Single mutations in a minibinder against a Clostridium macro domain-containing protein

The target is a macro domain-containing protein from Clostridium sp., and the sequence used may represent just one of its domains. The site consists of short helical stretches and adjoining loops, and is rich in basic residues. All structures and binding outcomes described here are computed, and none comes from an experiment.

Target sequence: MTEMDLIMDEYLQEHFVNNPERSFKRYVEHRINDLIMSGEFEHPYNIYKRGNIDRRVHSKLKKVGDRYRPTKAIALAYCIALGLTEEEAEDLLYLAGYHFEDACLNDQIVKCCLEQQVYSASVVNTYIYRFSEVYGMKPTLVGSFPREA

Starting binder, 92 residues: MKEMLELIGKLSPIQAEKLIDELEDEMGGKVDEVLQFLKNVYEASNEEQKKIFKSKMPDVVYSFEKVDVPLSKEQEAALGELFLKLLEKYAQ

Here is the predicted structure of the unmutated complex.
């Protein structure tokens, strides 16, 4: 065993093995549990509905597990459904391999909605439609769609 | 079919959630096929039975407009048999 093998093993233990919040699935499930246990919501369905997240989507998250990698549209829908701040949303997007882009109109609209505590994908999508038209850009809606899986 | 719909009415929403989760697991994670089967059962039911379906499995019913996959005769038969087995398990 080389010195580098020992260094790599210790590094991976700390940063990969012992990092319990490293997956998109675990973040989502932990936050849902907190919302239910706080009494803010009675059933996870009431949370998913806010993001237009149907059974196809949330069942696949559960079945695929820690390797679940949604589309950005679905990841943003979870940010809205979970009632995240923009800082929390940045963390969740990162776990899916995304980030808010400064030059992306869609991302700025979503960030503004999160800041104003607009936790409805339907409402967010109305703003995406309206302001994408104002700026002559193609709208990219958040949420789940028939061909998303 | 009549037996399935009667047993659905006996479920609590929590029992329904566990049942559907187990059905998806038993089908190897083929979520869309499970949902298509349930959509077919729902569409074959009358309006009173649809209300029961909505009260017990609202997230499933909500997904139906987004599900459209083919089911073979073998898949539908296997799902029907398994669904009834799980209904009897959970609707005690």

The starting binder meets the site with its second, third and fifth helices and the loop after the fifth. Each step tests one mutation in the current lead, meaning the best design so far, which at first is the starting binder.

Step 1, E17->Q in binder helix 2, is predicted to weaken binding. The glutamate forms a salt bridge with target R55, and the variant has no reliable pose. Glutamine gives up the charge and apparently offers nothing in exchange. E17 stays.

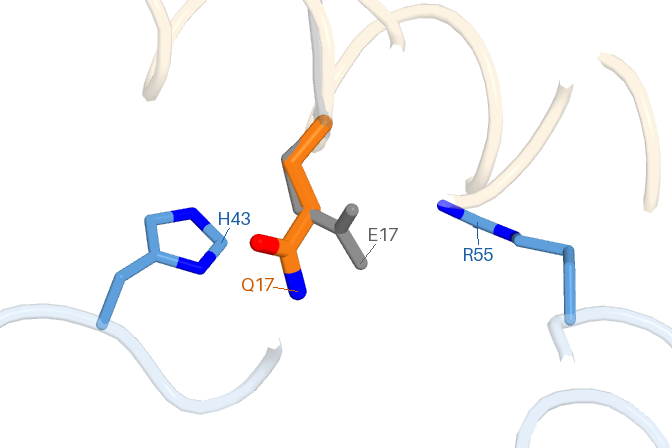
E17->Q laid onto the earlier design's pose near target H43 and R55, with the old side chain gray, the new one orange and target residues blue. Each close-up shows one of several predicted models, with close polar atoms joined by dashes; the text follows the consensus of the predictions, so the two can differ.

In step 2, K66->E, the modelled interaction gets weaker. From the loop after helix 5, the lysine pairs with target D54, hydrogen-bonds to target S144 and rests against target R56 and P146. The variant cannot be placed confidently, perhaps because glutamate repels that aspartate. The mutation is dropped.

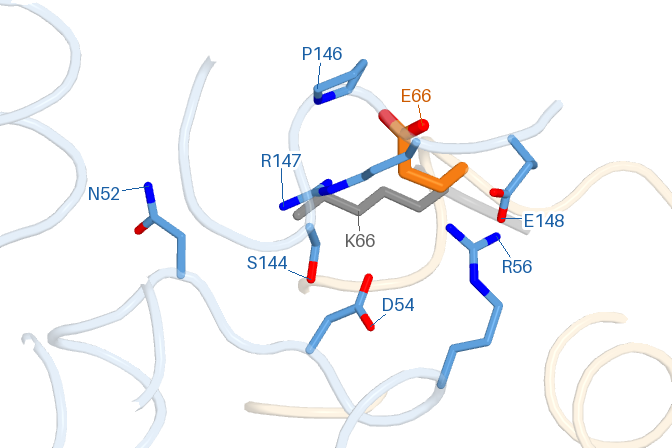
K66->E with target D54, R56, S144 and P146.

With D59->K in step 3, the binder is much less likely to bind, by the model. This helix 5 aspartate lies against target Y45, forms a salt bridge with target R55 and hydrogen-bonds to target H58. Lysine probably clashes in charge with the arginine, and no dependable pose emerges. D59 is kept.

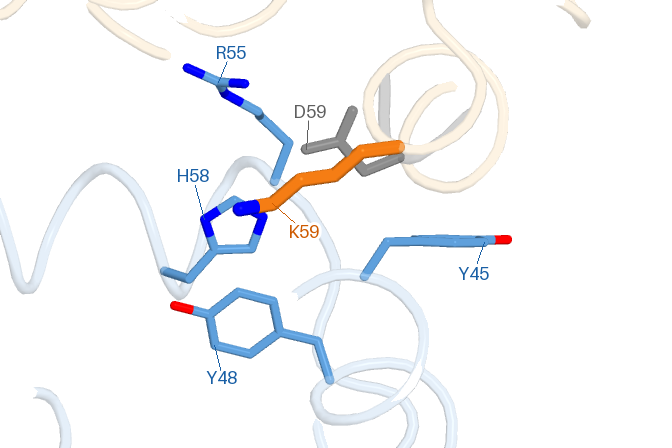
D59->K laid onto the earlier pose, with target Y45, R55 and H58.

Step 4 introduces V31->S in helix 3, and the variant is predicted to bind worse. Valine sits against target S59, whereas the serine variant has no settled placement. A small polar side chain may fill this space poorly. The current lead is unchanged.

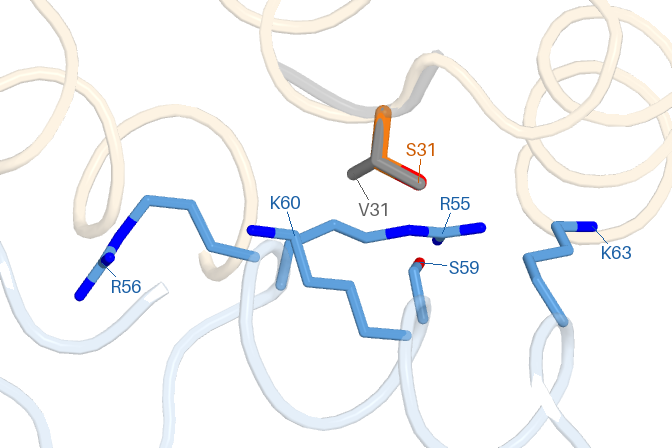
V31->S laid onto the earlier pose, with target R56, S59 and K60.

S63->L, in step 5, is predicted to weaken binding. The binder's loop serine lies against target D54, and with leucine the pose becomes uncertain. A bulkier, nonpolar group is plausibly a poor neighbor for a carboxylate. Serine is retained.

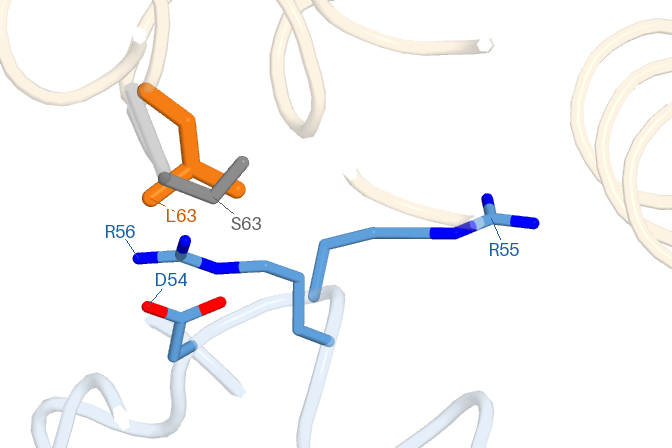
S63->L with target D54, R55 and R56.

Step 6 tries V31->E, and the modelled interaction gets weaker. The valine's contact with target S59 gives way to an unresolved pose. Although the surrounding target surface is basic, a negative charge does not seem to replace a compact nonpolar contact. V31 stays.

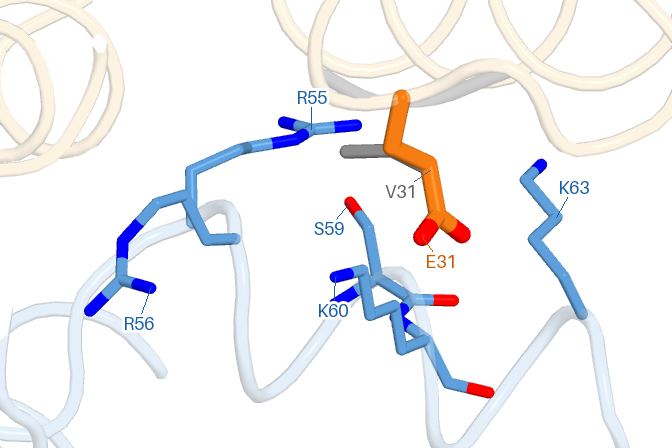
V31->E laid onto the earlier pose, with target R56, S59, K60 and K63.

After E24->P in step 7, the binder is predicted to bind far worse. The glutamate forms salt bridges with target R55 and K63 and a hydrogen bond with target S59. Proline can supply none of these and probably distorts helix 2 as well. The variant has no credible pose and is discarded.

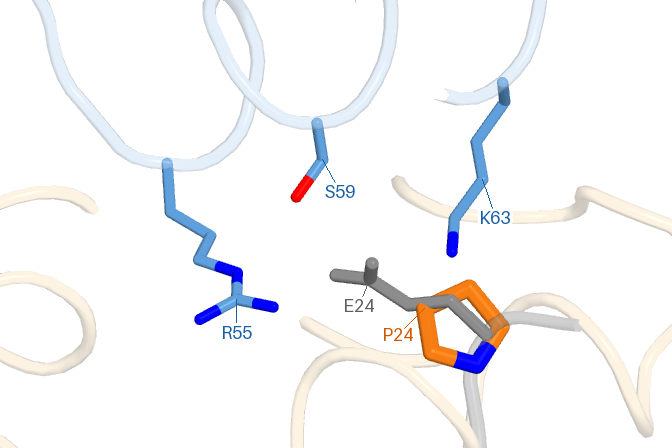
E24->P laid onto the earlier pose, with target R55, S59 and K63.

Step 8, D59->I, leaves the binder less likely to bind, by the model, and without a reliable pose. Isoleucine cannot reproduce the aspartate's polar bonds to target R55 and H58. The penalty is smaller than with lysine, possibly because no repelling charge is added. The current lead stands.

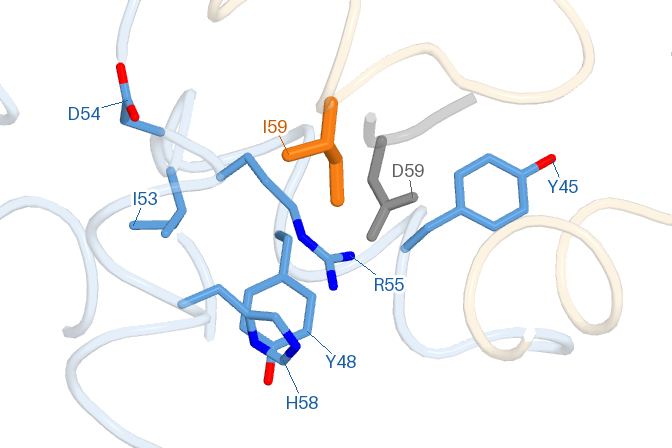
D59->I with target Y45, R55 and H58.

In step 9, V60->K is predicted to weaken binding greatly. This helix 5 valine rests on target R55, so lysine would bring a long, positive side chain up to an arginine. That may be why the variant finds no consistent placement. It is not carried forward.

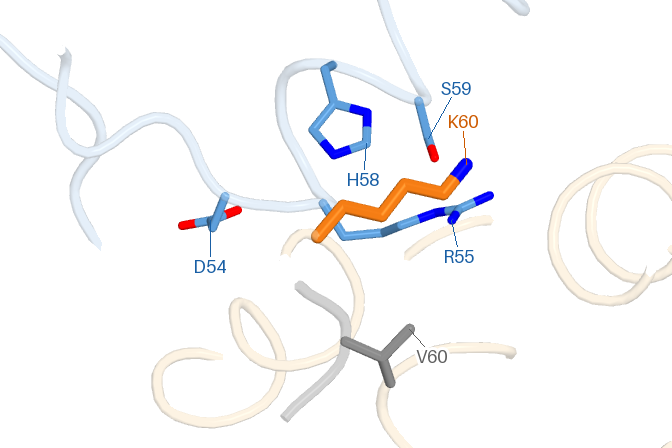
V60->K laid onto the earlier pose, with target D54, R55 and H58.

The variant of step 10, V31->Y, is predicted to bind worse. No trustworthy pose replaces the one with valine against target S59. Smaller, charged and now larger residues have all fallen short, suggesting that valine's size and nonpolar character both matter. It is kept.

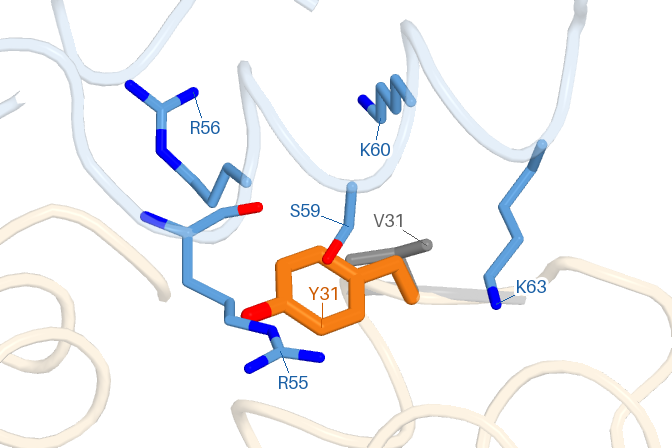
V31->Y laid onto the earlier pose, with target R56, S59 and K60.

With E17->F in step 11, the modelled interaction gets much stronger. The salt bridge to target R55 is exchanged for packing against target H43, P44, Y48 and H58. These ring-bearing residues plausibly suit an aromatic partner, which glutamine could not provide. Binder P13 also gains contact with target E42 and H43, and binder I14 with target P44, while binder D21 and E24 let go of target K63. The variant becomes the current lead.

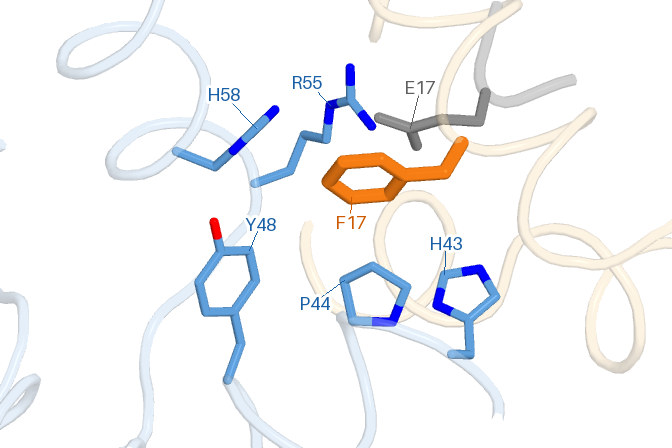
E17->F with target H43, P44, Y48, R55 and H58.

Step 12, I14->H in helix 2, leaves predicted binding about the same. Isoleucine touches target I36 and P44, while histidine makes no lasting contact with the target. This packing therefore seems to contribute little. The current lead keeps I14.

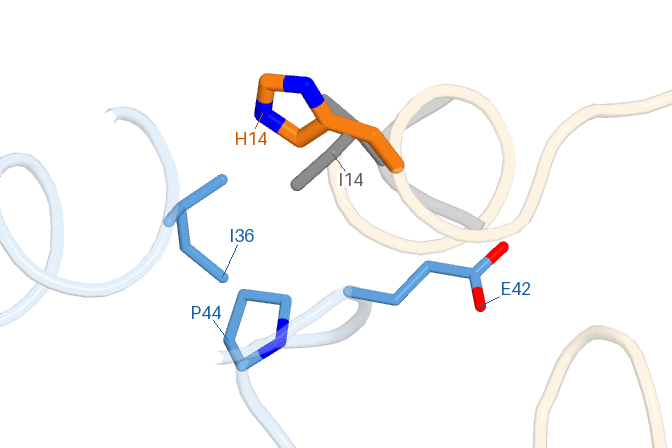
I14->H with target I36, E42 and P44.

F17->V, in step 13, is predicted to weaken binding. Valine still reaches target P44 but loses target H43, Y48 and H58, and a contact gained between binder L35 and target R56 does not compensate. Being nonpolar is apparently not enough here without the ring's reach and flat face. F17 remains.

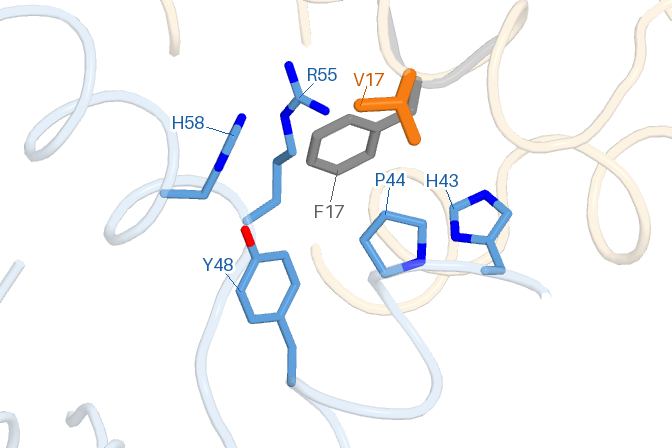
F17->V with target H43, P44, Y48 and H58.

In step 14, D21->E makes the binder far less likely to bind, by the model. In the current lead, this helix 2 aspartate forms salt bridges with target R55 and K62, packs and makes a backbone hydrogen bond with that lysine, and hydrogen-bonds to target H58. Glutamate keeps only the bond to the histidine. Elsewhere, binder P13 and P58 lose target E42 and H43 respectively, while binder L35 and K66 gain target R56 and P146. Since the charge is unchanged, the extra methylene probably misplaces the carboxylate. D21 is retained.

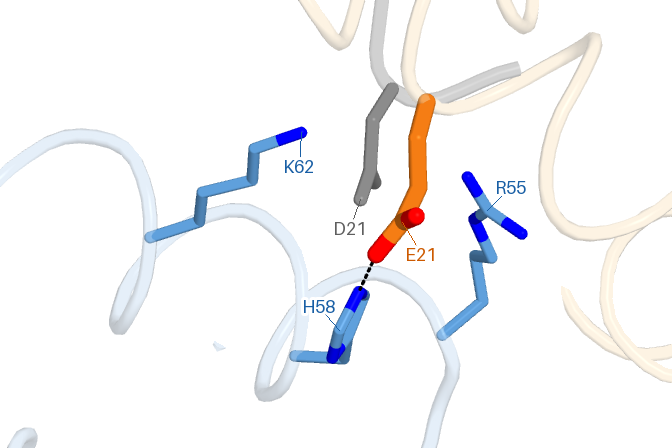
D21->E with target R55, H58 and K62.

Step 15 makes D59->P, and the variant is predicted to bind much worse. The aspartate now lies against target H43, Y45 and R55, still forming its salt bridge with the arginine. Proline removes the charge and may strain helix 5, and the pose is left undefined. Like the other replacements here, it points to a need for the carboxylate, and it is dropped.

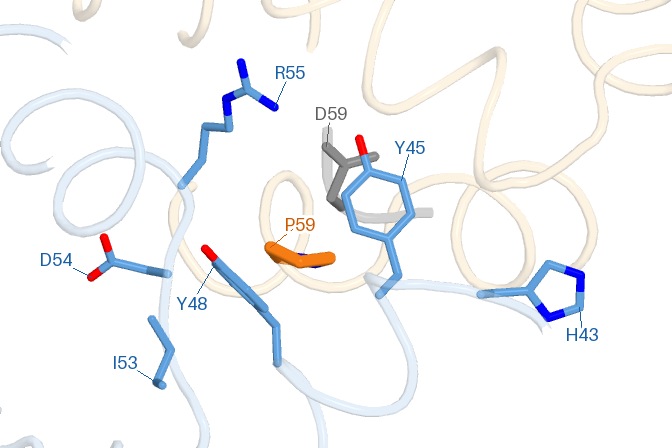
D59->P with target H43, Y45 and R55.

I20->H in helix 2, tested in step 16, is predicted to strengthen binding greatly. Isoleucine only packs against target R55, whereas histidine both packs and hydrogen-bonds to it. A neutral imidazole can accept a hydrogen bond from arginine, which likely explains part of the gain. Binder S63 and the backbone of binder F64 also gain hydrogen bonds to target D54, and binder L35 meets target R56. This variant is the new current lead.

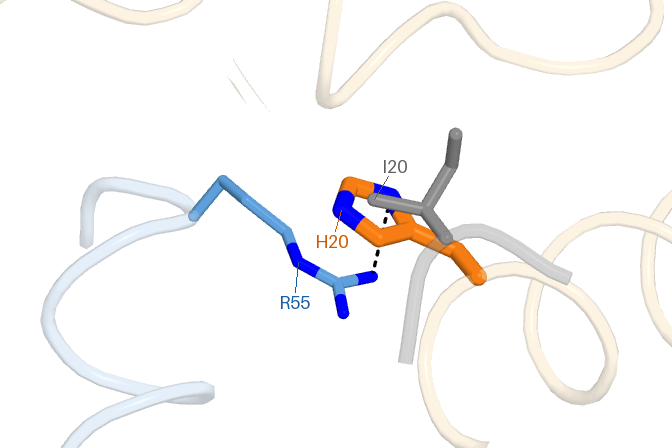
I20->H with target R55.

Step 17, A77->E in helix 6, has no appreciable effect on predicted binding. Neither residue makes a persistent contact with the target, so the added charge presumably has no partner. Alanine stays.

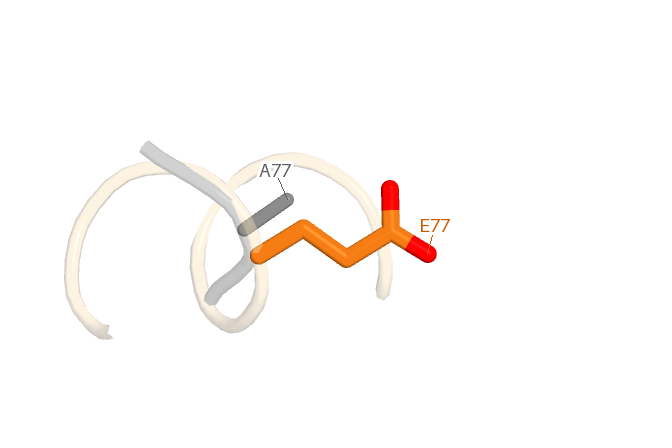
A77->E, with no target residue close enough to be drawn.

The best design overall carries E17->F and I20->H. It is predicted to bind far better than the starting binder, and its interface is modelled with confidence.

Final binder: MKEMLELIGKLSPIQAFKLHDELEDEMGGKVDEVLQFLKNVYEASNEEQKKIFKSKMPDVVYSFEKVDVPLSKEQEAALGELFLKLLEKYAQ

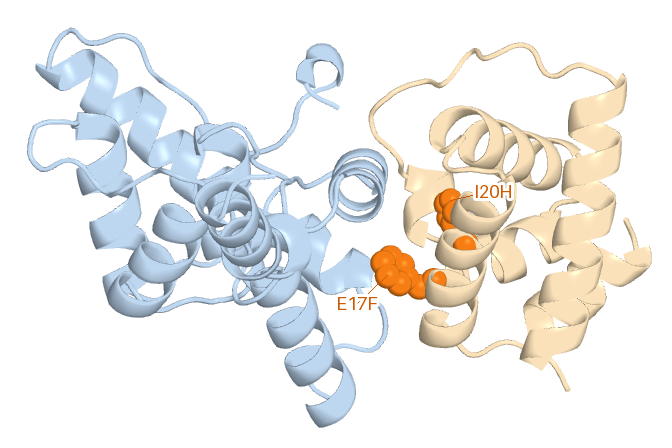
The whole final complex, with the target pale blue, the binder pale orange and the side chains that differ from the start as orange spheres.

The predictions favor a binder that surrounds target R55 with acidic and hydrogen-bonding groups. Binder D21, E24 and D59 supply its salt bridges, and binder H20 adds packing and a hydrogen bond. D21 and E24 also pair with target K62, and the short aspartate is preferred to glutamate at binder position 21. Binder position 17 is best served by an aromatic ring against target H43, P44, Y48 and H58. Position 31 favors compact, nonpolar valine against target S59, and position 63 a small polar residue beside target D54.

The models disfavor lysine at binder positions 59 and 60, proline in place of the acids at 24 and 59, and leucine at 63. Glutamate at 66 is also unfavorable in the starting binder, although neither K66 nor V60 is among the final design's contacts. Binder positions 14 and 77 tolerate the one substitution tried at each. Extra negative charge is not automatically rewarded on this basic surface, and the predicted gains come from ring-bearing side chains that fit particular target residues.